The target is a nucleotidyltransferase family protein from Parabacteroides, possibly just one domain of it. Its site combines a helical stretch, carrying both greasy and acidic side chains, with neighbouring strands and loops rich in charge.

Target sequence: MKSLQEIIEILRIYKQETSTKYGIRKLGIFGSVARGEQTPNSDLDIFVDIQVPNPYILGDIHDDLEERTGYKIDLLRLRDNLNSLLYKNIQKDGILV

Our starting minibinder, 82 residues long: SRKQEYAINTMKRVAEKVGLSPSIVDKFLAEGGARYVASLDKPPIDKIDPDRFNLVMYKFGKFIERKEGLKVNVFEVLPEVQ

Here is the predicted structure of the unmutated complex.
């Protein structure tokens, strides 16, 4: 089980390496890991904002993050039609990298 | 659920179009794919989330490539998947 700070550093490096390639405008953590409430089987909840959404880009980001973190990834793309409660939770607990 | 069933049926149609038995979908589900299909029922999305659906299809394409050595562009085989 990785610490929150280790996960943040992995994501920060990943964003630096890939942001131009994938058009990543925002990348961050939310949910139980961001709240410091992770268990050994917790999914890692990631939010991402992408300039031009593309299913291959989202799939590649998902696979890359699974490989780099070793967590099961739940990847959420930020978009206007998100459920308002989910959006509020990201604003409340989210950690932008 | 209807969301999961739609995804399973869509994957079966993809398999048939590329000359594979639809039973490869059962193998995908048994070998780690079920998790992505189940995610279609996760809140907070009231309808099928296109990003989650596209992830299912992306992972299924990768599974076929790994198991059959056949490179499949799921989003070109079934343009309506988008």
């Amino acid at each position: 089980m990785k610490s929150l700070q280790e996960i943040i550093e992995i994501l920060r490096i990943y964003k630096q390496e890939t942001s131009t390639k994938y058009g990543i405008r925002k990348l961050g953590i939310f949910g139980s890991v961001a709240r410091g409430e992770q268990t050994p089987n917790s999914d890692l909840d990631i939010f991402v904002d992408i300039q031009v959404p593309n299913p291959y880009i989202l799939g590649d980001i998902h696979d890359d993050l699974e490989e780099r973190t070793g967590y099961k990834i739940d990847l959420l793309r930020l978009r206007d039609n998100l459920n308002s409660l989910l959006y509020k939770n990201i604003q409340k607990d989210g950690i932008l990298v | 659920s209807r969301k999961q069933e739609y995804a399973i049926n869509t994957m079966k149609r993809v398999a048939e179009k590329v000359g594979l038995s639809p039973s490869i979908v059962d193998k995908f589900l048994a070998e780690g794919g079920a998790r992505y299909v189940a995610s279609l029922d996760k809140p907070p999305i009231d309808k099928i989330d296109p990003d989650r659906f596209n992830l299912v299809m992306y992972k299924f394409g990768k599974f076929i490539e790994r198991k059959e050595g056949l490179k499949v562009n799921v989003f070109e085989v079934l343009p309506e998947v988008q």

Nothing here comes from a binding experiment; every structure and outcome is computed. Each round makes swaps in the binder and compares the result with the current lead, the best design so far.

In which direction does D51→I + F75→Y push binding?

Prediction: Sharply downward. Binder D51, in helix 4, forms salt bridges with target R77 and R79, while the loop residue F75 rests on target P55 and Y56. The variant has no reliable docked position. Isoleucine cannot pair with arginine, which is a plausible cause, but we cannot separate the swaps. The starting design remains the current lead.

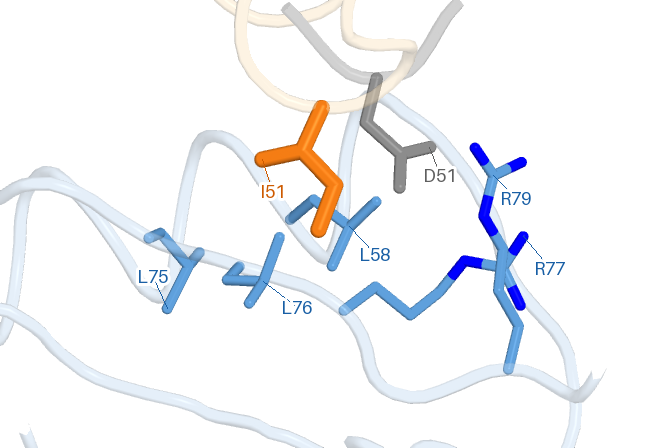
D51→I near target L58, R77 and R79, with the old side chain gray, the new one orange and target residues blue. Throughout, dashed lines are the polar contacts of just the one model drawn; a bond that most other predictions lack is treated as absent in the text.

Forgive a basic question: what does P43→Y + N54→G do to affinity?

Prediction: It raises it. Binder P43, in a loop, has no lasting contact, whereas tyrosine reaches target L86. Glycine at 54, in helix 4, gives up most of the asparagine's contact with target P55. Salt bridges from binder K42 to target D43 and from binder K59 to target E66 also go. The new hydrophobic contact may outweigh these losses, though neither swap is tested alone. Both carry forward.

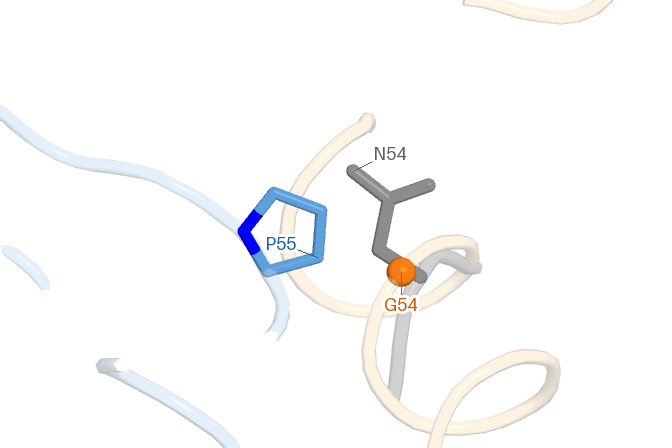
N54→G beside target P55.

Relative to the current lead, is Y58→R + V74→A a tighter or a looser binder?

Prediction: Much looser. Binder Y58, in helix 4, lies against target Y56, G59 and D60 and hydrogen-bonds to target D60 and D63. Arginine forms salt bridges with those aspartates but keeps only the packing on G59. In the binder's loop, alanine loses V74's faint contact with target Y56, and F75 leaves target P55. Matching charges apparently fails to repay the lost packing. We keep the current lead.

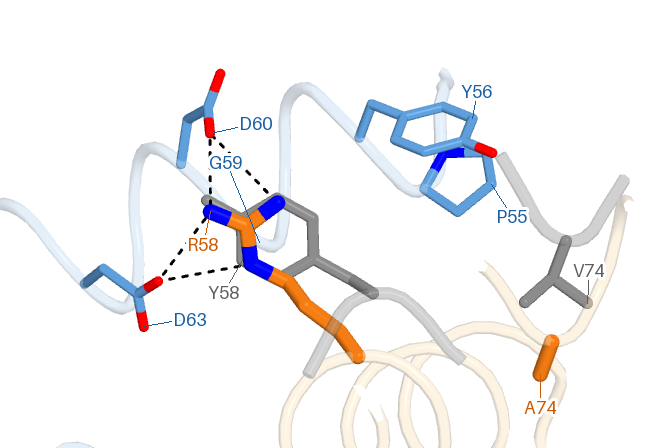
Y58→R + V74→A with target P55, Y56, G59, D60 and D63.

Where does R35→H + L55→P belong: stronger binder, weaker binder, or no change?

Prediction: Weaker binder, by a wide margin. Binder R35, in helix 3, pairs with target E66 and leans on target K72 despite their like charges. Binder L55, in helix 4, sits against target H62. After the swaps, the complex cannot be placed with confidence. Histidine is shorter and mostly neutral, and proline tends to break helices, so either could be responsible. Neither is kept.

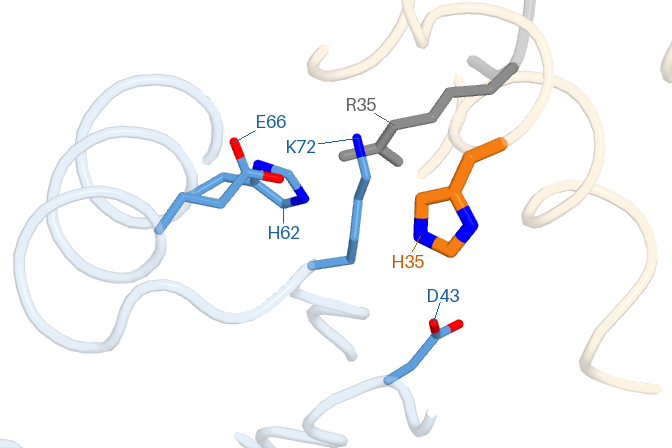
R35→H with target D43, H62, E66 and K72.

Claim: the R2→Y variant and the current lead bind about equally. True or false?

Prediction: True, about equally. Position 2 lies in the binder's first helix, and neither arginine nor tyrosine makes lasting contact with the target. Even a big change in chemistry can pass unnoticed away from the interface. R2 stays.

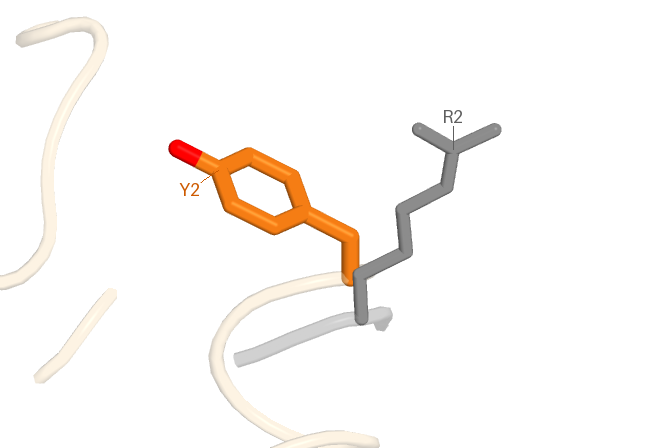
R2→Y, with no target residue close enough to draw.

Which way does V74→A + F75→Y move binding?

Prediction: Nowhere; it stays about where it is. In this binder loop, alanine grazes target Y56 just as valine does. Tyrosine at 75 keeps the phenylalanine's contact with target P55 but loses the one with Y56. In this pairing, that loss seems to cost little. The current lead is unchanged.

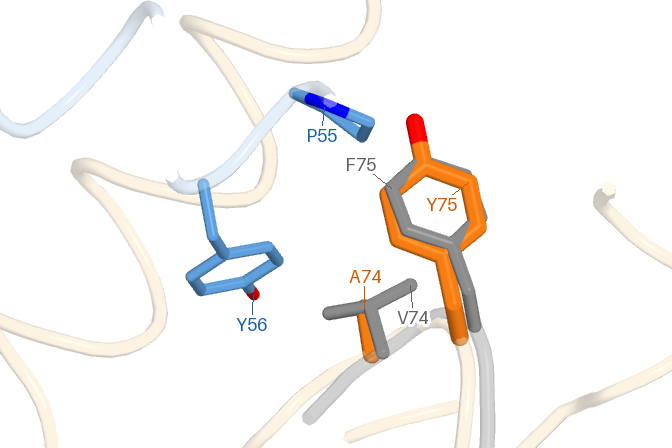
V74→A + F75→Y beside target P55 and Y56.

What, simply put, does D49→V + R52→E do to affinity?

Prediction: It greatly reduces it. Binder D49, in a loop, pairs with target R79, and binder R52, in helix 4, pairs with target D74. The variant finds no convincing binding position. Valine removes a charge, while glutamate would set one acid against another, so both swaps plausibly spoil the charge match. Both are dropped.

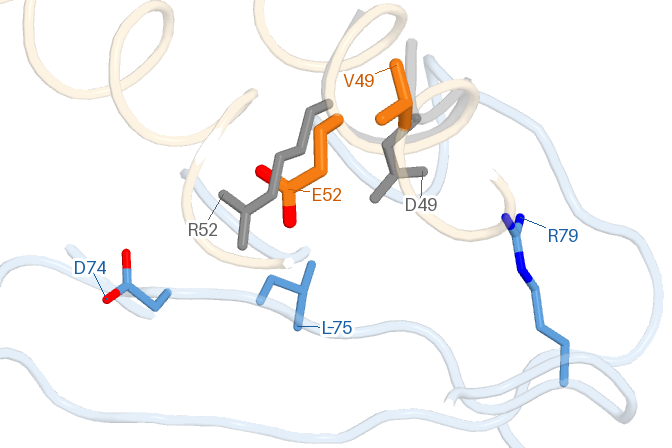
D49→V + R52→E with target D74, L75 and R79.

Does Y58→K make a tighter or a looser binder than the current lead?

Prediction: Far looser. Like arginine, lysine forms salt bridges with target D60 and D63 and touches G59, but loses the tyrosine's packing on target Y56 and D60. Binder F75 again leaves target P55. With this swap standing alone, we can more safely infer that the broad ring offers something a flexible positive chain cannot replace. Y58 stays.

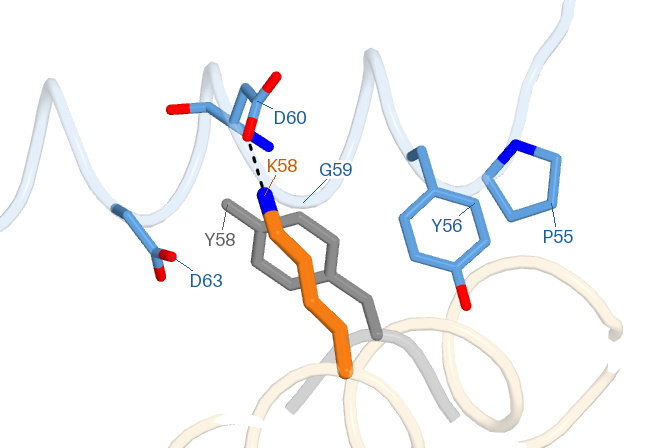
Y58→K with target P55, Y56, G59, D60 and D63.

Sort V72→L + F75→V into a bin: stronger, weaker, or no change?

Prediction: Weaker. In the binder's loop, leucine at 72 brushes target Y56, which valine does not steadily reach, and valine at 75 still meets target P55 and Y56. Binder V74 gains packing on that tyrosine while N73 loses it. A smaller side chain at 75 may cover the patch less well, but the contacts give no clear explanation. We keep neither swap.

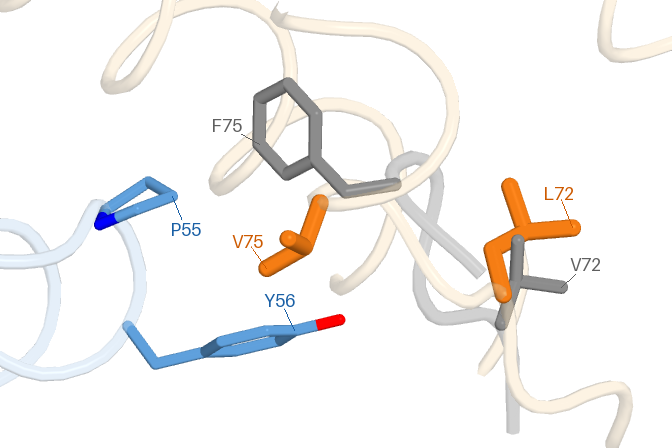
V72→L + F75→V beside target P55 and Y56.

True or false: Y36→N binds about as well as the current lead?

Prediction: False; it binds worse. Binder Y36, in helix 3, rests on target H62, and the shorter asparagine holds no steady contact. Next door, binder R35 trades target E66 for D43, and binder K42 picks up target D45 and D74. Those new contacts apparently cannot make up for the missing ring. Y36 stays.

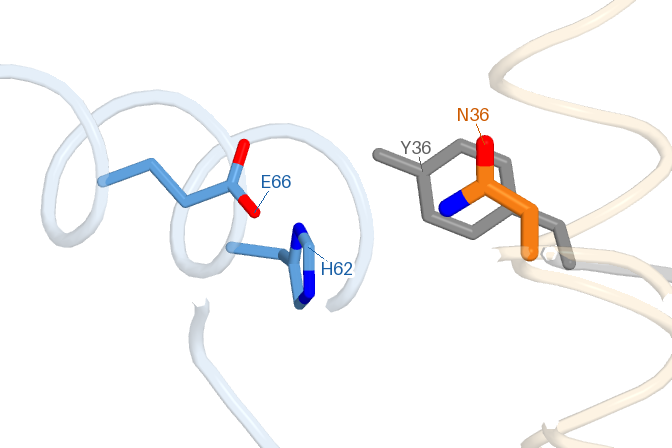
Y36→N with target H62 and E66.

In which direction does K59→Q + E65→L push binding?

Prediction: Upward. Both sit in binder helix 4. Glutamine replaces the lysine's salt bridge to target D63 with a hydrogen bond, and position 65 has no steady contact before or after. Binder K62 now pairs with D63, binder Y58 loses its hydrogen bond to that aspartate, and binder K42 engages target D45 and D74. The benefit may lie in this rearrangement, or in leucine's liking for helices; we cannot credit either swap alone. This variant becomes the current lead.

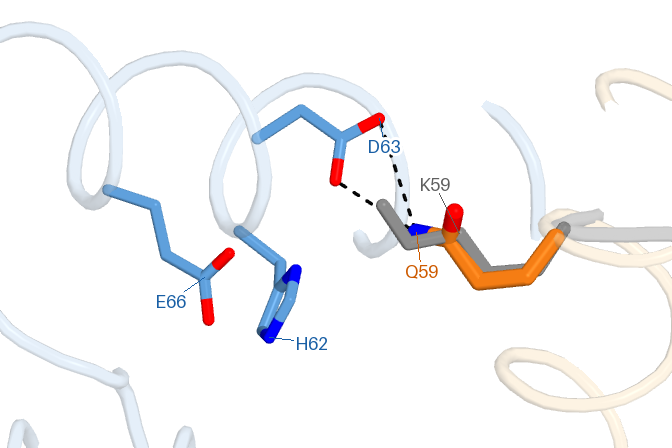
K59→Q with target H62, D63 and E66.

Another basic question: what happens to affinity with Q59→L + F75→Y?

Prediction: It falls steeply. Leucine cannot make the glutamine's hydrogen bond and only skims target D63, while tyrosine at 75 still rests on target P55 and Y56. Binder K42 lets go of target D45 and D74, though binder Y36 and Y58 gain hydrogen bonds. A greasy group beside an acid is a plausible liability, but the tyrosine may contribute too. The current lead stands.

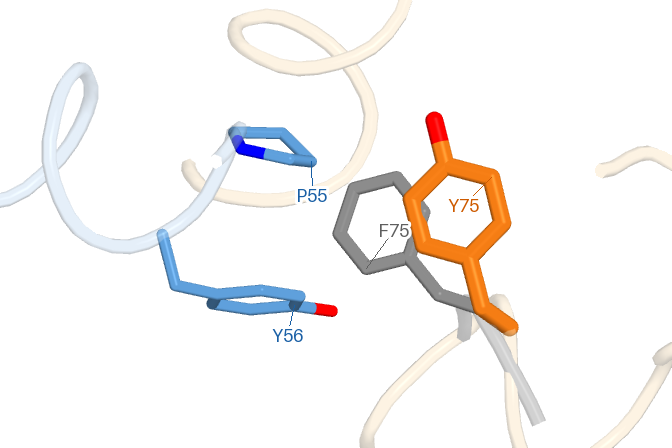
F75→Y beside target P55 and Y56.

Against the current lead, is L55→M + F75→M tighter or looser?

Prediction: Neither; affinity roughly matches. Methionine at 55 keeps the leucine's contact with target H62 and adds G59. Methionine at 75 covers target P55 and Y56, as phenylalanine does. A long, flexible, nonpolar chain seems able to stand in at both places, at least in combination. Neither swap is adopted.

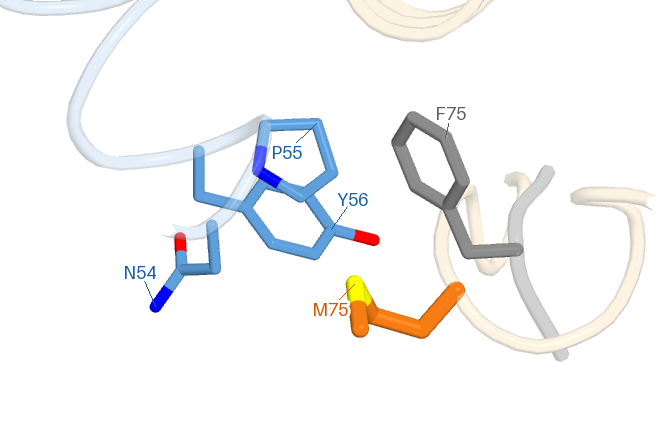
F75→M with target N54, P55 and Y56.

Into which bin does F75→Y alone go: stronger, weaker, or no change?

Prediction: Much weaker. Phenylalanine lies on target P55 and Y56, whereas the tyrosine variant has no dependable docked position. The only addition is a hydroxyl, yet an earlier lead tolerates it alongside V74→A. We can infer that its cost depends on the surrounding residues, though the contacts do not show how. It also means we cannot simply blame D51→I or Q59→L for their rounds. F75 stays.

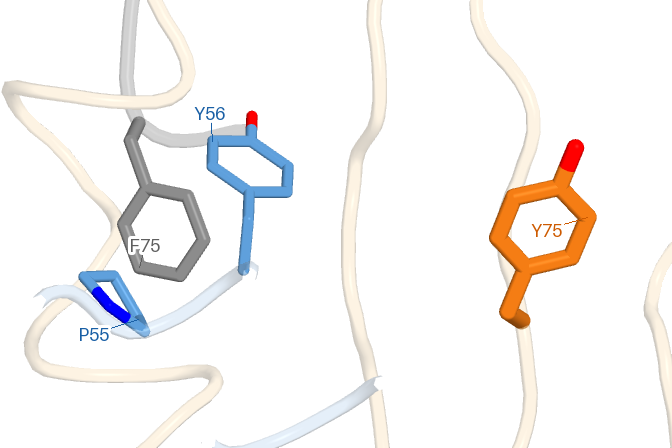
F75→Y near target P55 and Y56, with the variant laid onto the earlier design's pose.

Claim: K62→I and the current lead bind about equally. True or false?

Prediction: False; the variant binds far worse. Binder K62, in helix 4, forms a salt bridge with target D63, and with isoleucine the complex is no longer reliably placed. This exposed acid probably needs a partner that a branched hydrocarbon cannot supply. We keep K62.

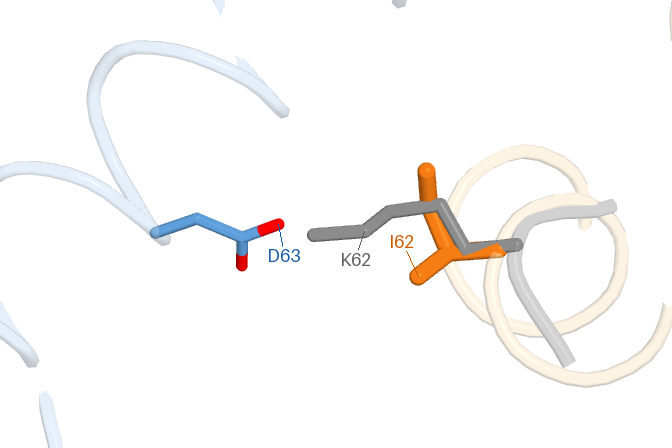
K62→I beside target D63.

Which way does I45→F + V74→T send binding?

Prediction: Downward. Phenylalanine at loop position 45 reaches target L82, where isoleucine has no steady partner. Threonine loses the valine's light touch on target Y56. Binder N73 also loses its hydrogen bond to that tyrosine, and binder V81 replaces F75 against target P55. Disturbing this loop may cost more than the new contact earns. Both swaps are dropped.

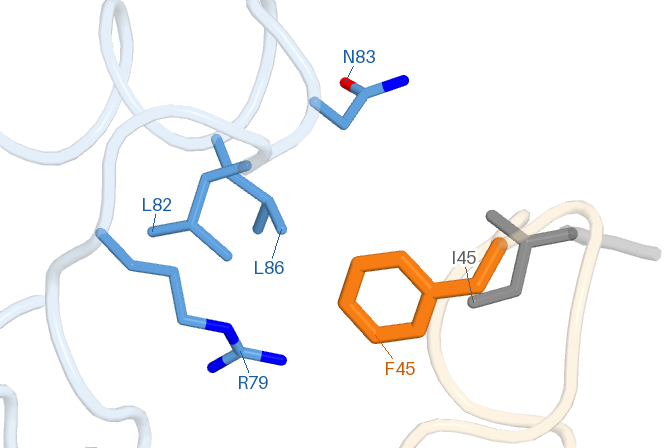
I45→F with target R79, L82, N83 and L86.

And what does D49→A do to affinity for the target?

Prediction: It reduces it drastically. Alanine removes the carboxylate that pairs with target R79, and no trustworthy binding position emerges. This swap isolates a position that we previously changed together with R52. Neither alanine nor valine can form the salt bridge, which suggests that it helps anchor the binder. D49 stays.

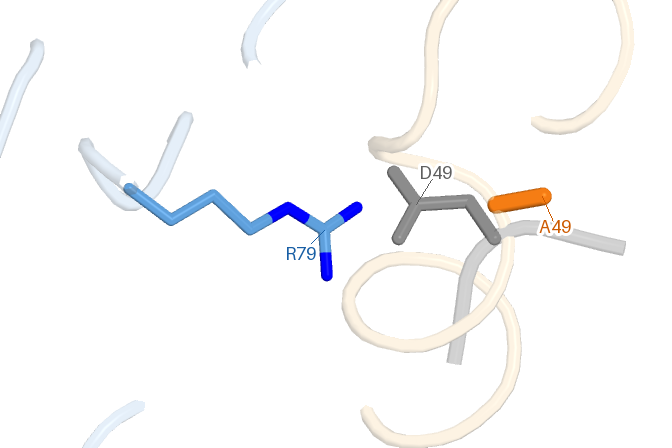
D49→A beside target R79.

Relative to the current lead, is G61→E a tighter or a looser binder?

Prediction: Tighter. Binder G61, in helix 4, has no side chain and no steady contact. Glutamate both lies against target Y56 and hydrogen-bonds to it. Binder Y58 gains a hydrogen bond to the backbone of target D60, while binder F75 leaves Y56. The glutamate probably fills unused space, and replacing glycine may also steady the helix. This swap carries forward.

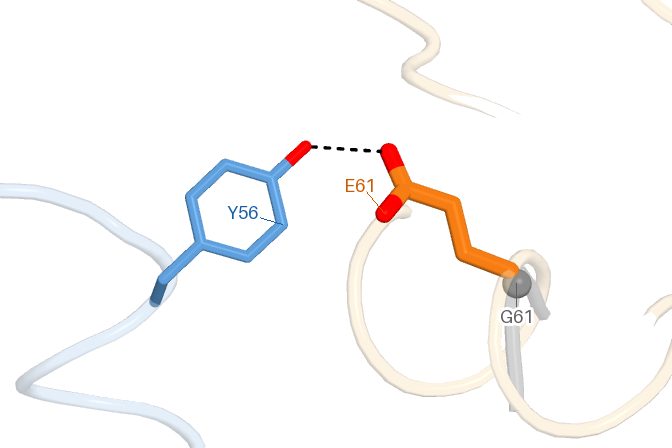
G61→E beside target Y56.

The best design overall therefore carries P43→Y + N54→G + K59→Q + G61→E + E65→L. It is predicted to bind far better than the start, with a confidently modelled interface.

Its sequence: SRKQEYAINTMKRVAEKVGLSPSIVDKFLAEGGARYVASLDKYPIDKIDPDRFGLVMYQFEKFILRKEGLKVNVFEVLPEVQ

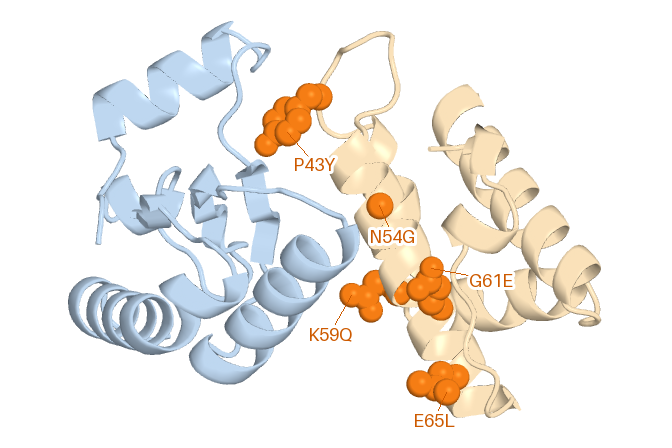
The whole final complex, with the target pale blue, the binder pale orange and side chains that differ from the start as orange spheres.

So what does this target want from a binder? On its helical face, the predictions favor aromatic rings at binder 58, against target Y56, G59 and D60, and at binder 36, against target H62. They favor leucine or methionine at 55, glutamate at 61 for target Y56, and phenylalanine or perhaps methionine at 75 for target P55. Target D63 is best met by lysine at 62, with glutamine at 59 alongside.

Around the strands and loops, the predictions favor matched charges, above all binder D49 with target R79. The best design also pairs binder D51 with target R77 and R79, R52 with target D74, K42 with target D45 and D74, and R35 with target E66, and it sets Y43 on target L86, though none of these is tested alone.

The predictions argue against trading the ring at 58 for a positive charge, shrinking 36 to asparagine, or making 49 or 62 nonpolar. Tyrosine at 75 is risky, and proline within helix 4 is suspect. Above all, they favor judging a new contact by what it displaces.